# Fitting a minibinder to a helical face of a Nocardia DUF4254 protein

The problem at this site was how to cover a largely nonpolar helical surface, rich in alanines, while accommodating the acidic and polar side chains around it. The target was a DUF4254 domain-containing protein from Nocardia, and the binder was a 73-residue minibinder that met it mainly through helix 3.

Target sequence: MMRAVCGFAGTSDPVLHAAHELAGLHERREQLVPGDTSEIDWQRAHLVCEIDRWVVLRSPRPATTAPMHTESIGAVVDRMAHFAAITYRALACGAEAELRAAQTRLHELACGYDDLVVEVANGARRLPDGPEDDTPENGDAQPSRNRPRTE

Starting binder: MSRSEEIEKLLDEATEKLKEAVKSYKKASKKGKKIFERFLKLFEYAKKNAKNAAALIIAMMYIKYFLKKLKKQ

All structures and outcomes here were computed from predicted interfaces, and none was measured. A script chose the mutations, always in the binder, and each variant was built on and compared with the best design so far, the incumbent.

## The start of helix 3 and its neighbors

The first variant changed lysine 51 to threonine and isoleucine 57 to serine. Lys51, in a loop, only grazed target Asp114, while Ile57 lay against target Val15, Met80 and Tyr113. When the pair was modeled, the complex was strongly destabilized. No reliable binding arrangement emerged. Putting a small hydroxyl group in a greasy patch was the likelier cause, though the mutations were not separated.

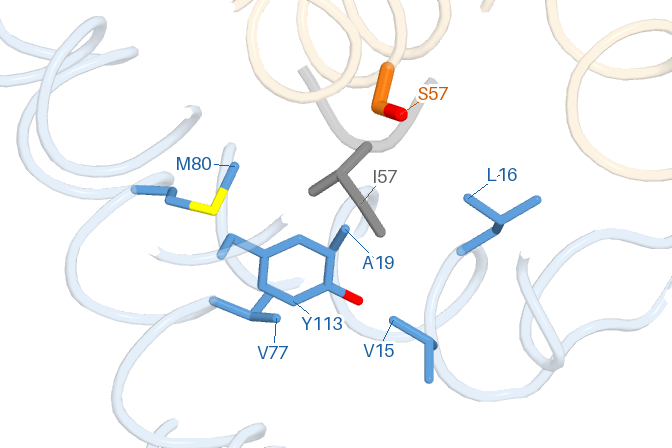
Isoleucine 57 to serine, overlaid on the earlier pose, with the old side chain gray, the new one orange, and target residues including Val15, Met80 and Tyr113 blue. Throughout, dashed lines are the polar contacts of just the one model drawn; the text counts only contacts that most of the models share.

Next came arginine 3 to tyrosine, tyrosine 45 to serine and alanine 54 to aspartate. Arg3 had no steady contact, and Tyr45 brushed target Gln103. Ala54 sat against target Ala110 and Tyr113, its backbone hydrogen-bonded to Asp114. The set was predicted to be very unfavorable for binding. The binder could not be placed confidently, plausibly because Asp54 brought a carboxylate into a tight spot beside another acid.

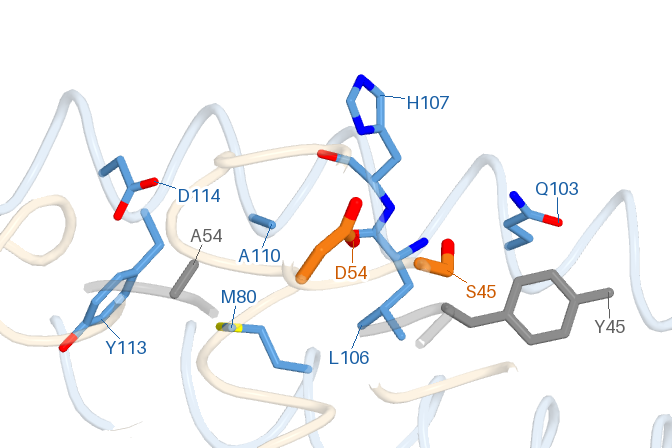
Alanine 54 to aspartate and tyrosine 45 to serine, overlaid on the earlier pose with target Gln103, Ala110, Tyr113 and Asp114.

Another variant combined leucine 42 to isoleucine, asparagine 49 to glutamine and lysine 64 to glutamine. On helix 2, Leu42 had skimmed target Thr87 and Leu91, and Asn49 target His107. On helix 3, Lys64 rested on target His20, Ala23 and Gly24. Introducing these left predicted affinity about unchanged. Ile42 reached target Leu99 and Gln103, Gln49 settled on target His107, and Gln64 added a hydrogen bond to the backbone of target His20. The added contacts brought no evident benefit, and the starting design stayed.

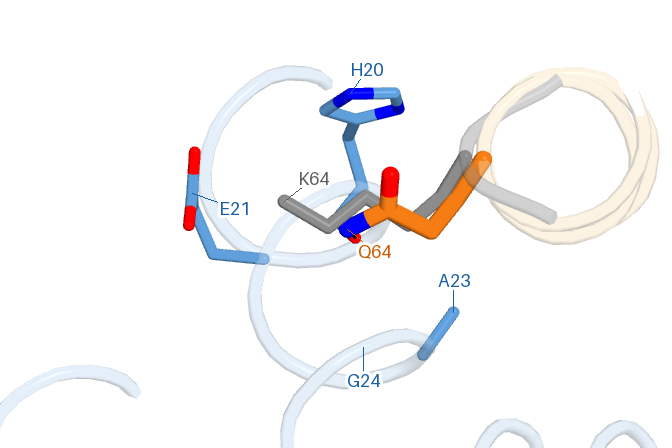
Lysine 64 to glutamine beside target His20, Glu21, Ala23 and Gly24.

Arginine 3 to proline was paired with asparagine 52 to glycine. Arg3, on helix 1, had no regular partner, and loop residue Asn52 barely reached target Asp114. This variant's predicted affinity rose above the incumbent's, and both mutations were kept. Pro3 made no steady contact, but the Gly52 backbone hydrogen-bonded to target Asp114. Glycine's flexibility may have let the loop turn toward the acid, although a contribution from proline could not be excluded.

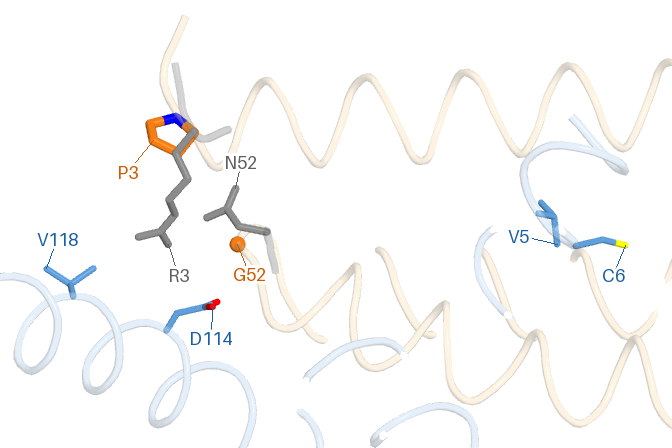
Arginine 3 to proline and asparagine 52 to glycine, with target Val5, Cys6, Asp114 and Val118.

## The central face and its charged rim

On helix 3, tyrosine 62 to lysine came with phenylalanine 66 to glutamine. Tyr62 had covered target Ala84 and Thr87, while Phe66 had no persistent contact. Under these mutations, predicted binding was far worse. No dependable pose was found. Burying a charge in place of the Tyr62 ring was a plausible cost, and losing Phe66 may have weakened the binder's own packing.

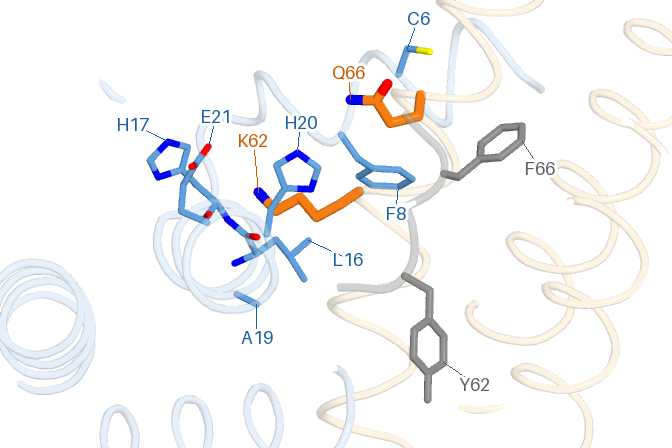
Tyrosine 62 to lysine and phenylalanine 66 to glutamine, overlaid on the earlier pose with target residues including Cys6, Phe8, Leu16 and His20.

The following variant changed tyrosine 45 to lysine, tyrosine 65 to leucine and lysine 69 to phenylalanine. In the incumbent, Tyr45 touched target Leu91 and Gln103, and Lys69 grazed target Tyr88. Tyr65 lay among target Ala23, Glu27, Ala85 and Tyr88, hydrogen-bonding to the alanines' backbones. When this set was modeled, the complex was stabilized, and it became the incumbent.

Leu65 occupied the same area without those hydrogen bonds and also met target Ala84. Phe69 leaned on target Tyr88, while Lys45 left the interface. Elsewhere, binder Arg38 gained a salt bridge to target Glu96, and binder Gly52 lost its hydrogen bond. Better nonpolar packing may have outweighed the polar losses, but no single mutation could be credited.

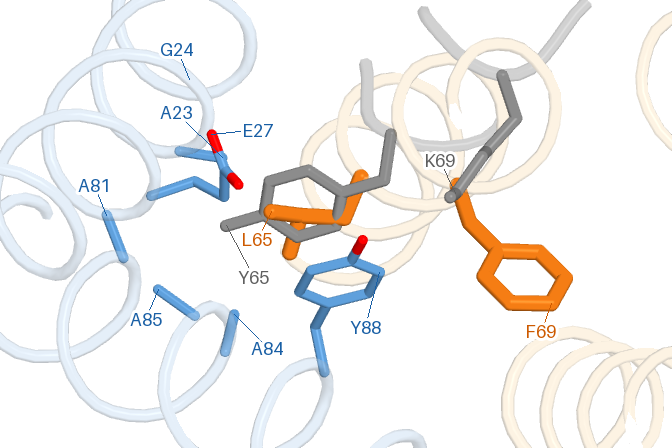
Tyrosine 65 to leucine and lysine 69 to phenylalanine near target Ala23, Glu27, Ala84, Ala85 and Tyr88.

Then came arginine 38 to alanine, alanine 53 to lysine and lysine 72 to glutamate. Arg38 had contacted target Leu91 and Glu96, the Ala53 backbone bonded to target Asp114, and Lys72 brushed target Glu27, Gln31 and Tyr88. The combination was predicted to be roughly neutral for binding and was not kept. Ala38 lost the salt bridge, while Lys53 formed one with target Asp13 and lay along target Leu16 and Tyr113. These effects may have cancelled, or each may have mattered little.

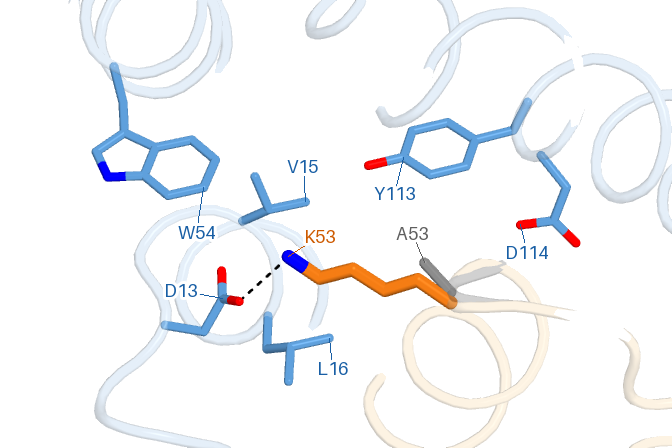
Alanine 53 to lysine with target Asp13, Leu16, Tyr113 and Asp114.

Phenylalanine 39 to methionine was tried with lysine 64 to asparagine. Phe39, on helix 2, had rested on target Tyr88 and Leu91. Lys64 covered target His20, Ala23 and Gly24 and formed a salt bridge with Glu21. This variant's predicted affinity climbed far above the incumbent's, so both mutations were carried forward.

Met39 kept the old packing, reached target Ala92 and made a backbone hydrogen bond to target Tyr88, which binder Leu42 and Tyr62 now also touched. Asn64 hydrogen-bonded to the backbone of target His20. Glutamine had made that bond in a neutral variant, so the closer fit around Tyr88 was an attractive explanation, though neither mutation was tested alone.

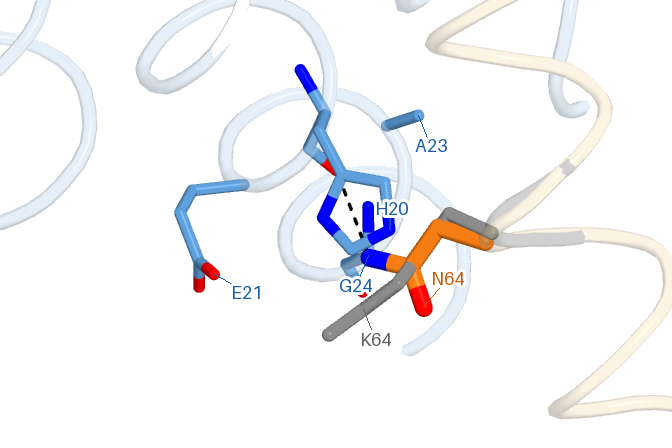
Lysine 64 to asparagine beside target His20, Glu21, Ala23 and Gly24.

## Along target Met80, Ala84 and Tyr88

The next pair was leucine 42 to methionine and isoleucine 57 to valine. Leu42 had touched target Tyr88, and Ile57 target Val15, Val77, Met80 and Tyr113. Under these mutations, modeled binding was essentially unaffected, and the incumbent stayed. Met42 still met target Tyr88, and Val57 retained target Met80 and Tyr113. Set beside the serine variant, this suggested that position 57 could shrink a little if it stayed hydrophobic.

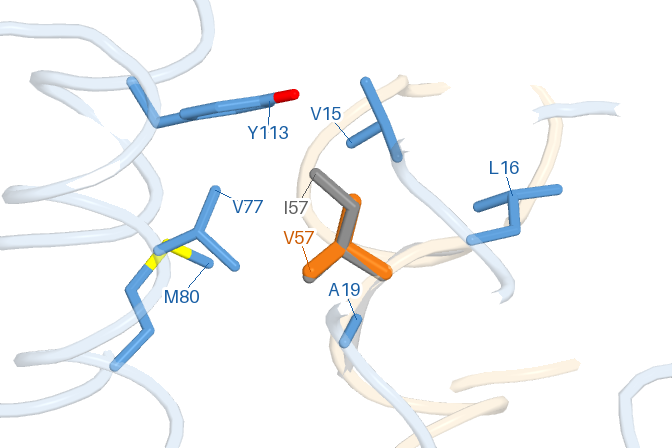
Isoleucine 57 to valine among target Val15, Val77, Met80 and Tyr113.

Another variant combined lysine 45 to tyrosine, alanine 54 to serine and tyrosine 62 to methionine. Lys45 had no steady partner, and Ala54 adjoined target Ala110, Tyr113 and Asp114. Tyr62 lay on target Ala84 and Tyr88 and hydrogen-bonded to Gln103. When these were modeled, the complex was destabilized. Tyr45 only grazed target His107, and Ser54 gained hydrogen bonds but lost target Tyr113. Met62 still packed but lacked the bond to target Gln103, and binder Met39 let go of target Tyr88 and Ala92. Those losses probably outweighed the new bonds.

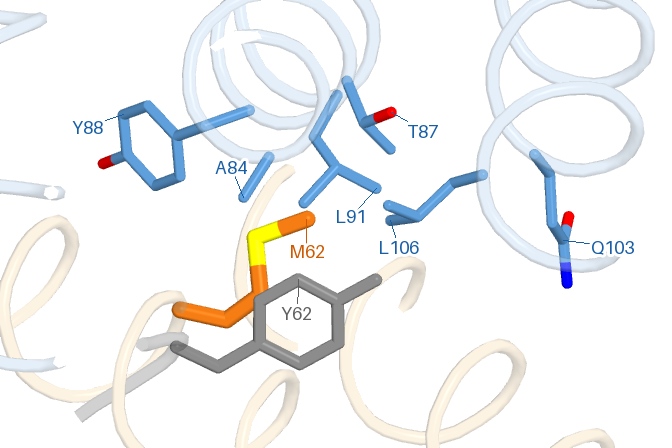
Tyrosine 62 to methionine with target Ala84, Thr87, Tyr88 and Gln103.

Tyrosine 62 to methionine was also paired with phenylalanine 36 to tyrosine. Tyr62 began with the same partners, and Phe36, on helix 2, had no steady ones. The pair was predicted to be unfavorable for binding. Tyr36 stayed off the interface, Met62 again missed target Gln103, and the binder shifted, losing its Arg38 salt bridge and Met39 backbone bond. As the mutation common to both variants, Met62 was the likelier culprit.

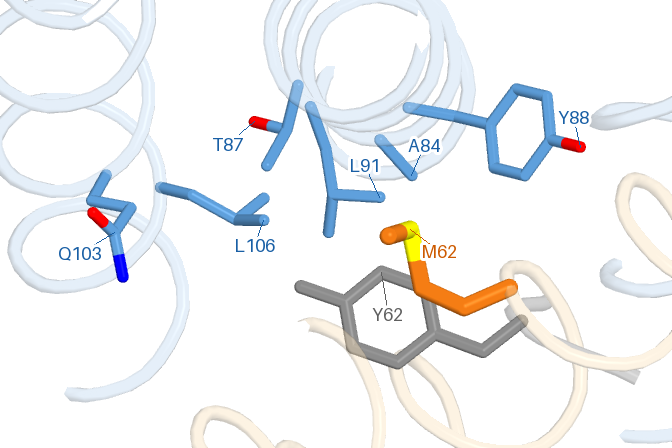
Tyrosine 62 to methionine among target Ala84, Tyr88, Leu91, Gln103 and Leu106.

## Between target His20 and Tyr88

Leucine 65 to glycine came with leucine 67 to asparagine. Leu65 had nestled among target Ala23, Glu27, Ala84, Ala85 and Tyr88, and Leu67 touched target Cys6. Introducing them sharply decreased predicted affinity. Asn67 kept its contact, but Gly65 only brushed target Glu27 and Tyr88. Glycine probably left a cavity and may also have loosened the helix.

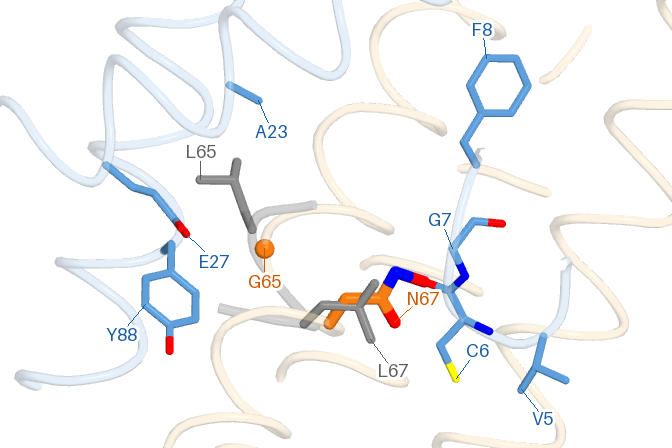
Leucine 65 to glycine and leucine 67 to asparagine, with target Cys6, Ala23, Glu27 and Tyr88.

Next were lysine 17 to leucine and asparagine 64 to histidine. Lys17, on helix 1, had skimmed target Val5, while Asn64 bonded to the backbone of target His20. This variant's predicted affinity sank far below the incumbent's. Leu17 gained packing on target Ala4 and Val5, and His64 bonded to the side chain of target His20 instead of its backbone. The bulkier ring may have disturbed how the binder sat, since its Met39 backbone bond also disappeared, but the local contacts did not explain so large a drop.

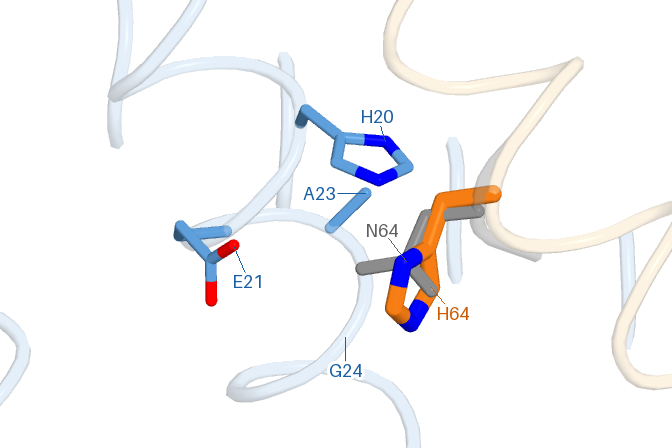
Asparagine 64 to histidine beside target His20, Glu21, Ala23 and Gly24.

Leucine 10 to phenylalanine was combined with tyrosine 62 to isoleucine. Leu10, on helix 1, had barely reached target Gly10, whereas Tyr62 engaged target Ala84, Tyr88 and Gln103. Under this pair, computed binding was far worse. Phe10 found target Met2, but Ile62 made no steady contact and the pose moved. A short, branched side chain apparently could not span the gap that tyrosine had filled.

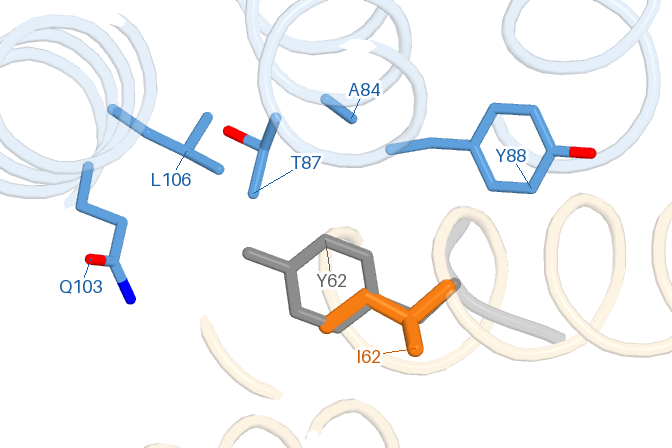
Tyrosine 62 to isoleucine with target Ala84, Thr87, Tyr88 and Gln103.

Another variant changed arginine 38 to methionine and leucine 65 to serine. Arg38 had engaged target Leu91 and Glu96, and Leu65 filled the alanine-lined space between target Glu27 and Tyr88. When the pair was modeled, the complex was greatly destabilized. Met38 kept its packing without the salt bridge, and Ser65 hydrogen-bonded to target Glu27 but lost the alanines. Because an earlier variant had tolerated losing Arg38, the missing bulk at position 65 seemed the main cause.

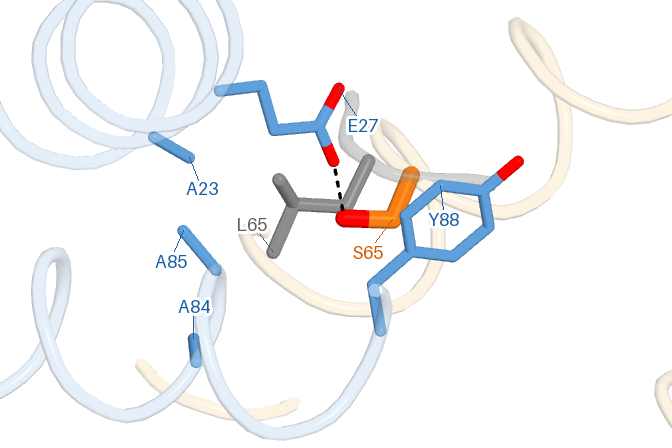
Leucine 65 to serine among target Ala23, Glu27, Ala84, Ala85 and Tyr88.

Leucine 42 to asparagine, methionine 61 to phenylalanine and leucine 67 to methionine were made together. Leu42 had touched target Tyr88, and Leu67 target Cys6. Met61 sat among target Ala19, Ala23, Val77, Met80, Ala81 and Ala84. The set was predicted to be highly unfavorable for binding. Asn42 bonded to target Gln103, Met67 lost contact, and Phe61 exchanged target Val77 for Leu106. The pose shifted, bringing binder Arg38 near the like charge of target Arg100. A rigid ring may have fitted less well than flexible methionine, though any of the mutations could have contributed.

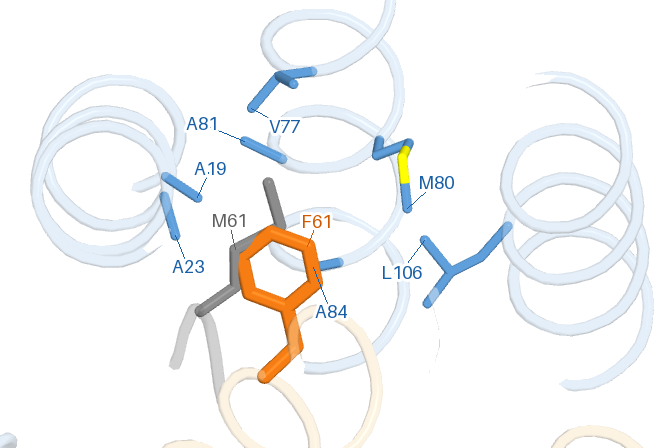
Methionine 61 to phenylalanine among target Ala19, Ala23, Val77, Met80, Ala84 and Leu106.

## The whole interface

The best design was the variant that introduced phenylalanine 39 to methionine and lysine 64 to asparagine. It also carried Pro3, Lys45, Gly52, Leu65 and Phe69 from earlier incumbents. Its predicted binding was far better than the starting design's, and its interface was modeled with confidence.

Final binder: MSPSEEIEKLLDEATEKLKEAVKSYKKASKKGKKIFERMLKLFEKAKKNAKGAAALIIAMMYINLFLKFLKKQ

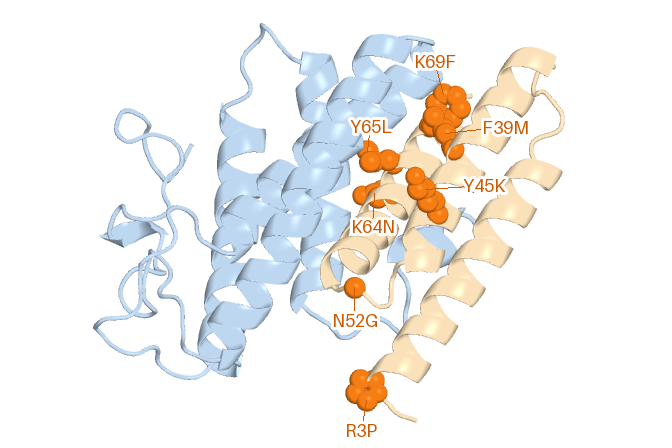
The final complex, with the target pale blue, the binder pale orange and side chains that differ from the start as orange spheres.

The predictions favored a hydrophobic stripe along binder helix 3. It comprised a small alanine at 54, isoleucine or valine at 57, methionine at 61, and leucine at 65 to cover the target's alanines. At 62 they favored tyrosine, which could both pack and hydrogen-bond to target Gln103. On helix 2, binder Met39 and a nonpolar residue at 42 enclosed target Tyr88. The favored design's polar anchors included backbone bonds from its Ala53 and Ala54 to target Asp114, and a compact amide at 64 facing target His20, while the salt bridge from binder Arg38 seemed negotiable.

Since mutations always came in groups, these preferences remained inferences. The predictions argued against charge at binder positions 54 and 62, serine at 57 or 65, glycine at 65, aliphatic replacements at 62, and rings at 61 or 64. New hydrogen bonds did not appear to compensate for lost central packing.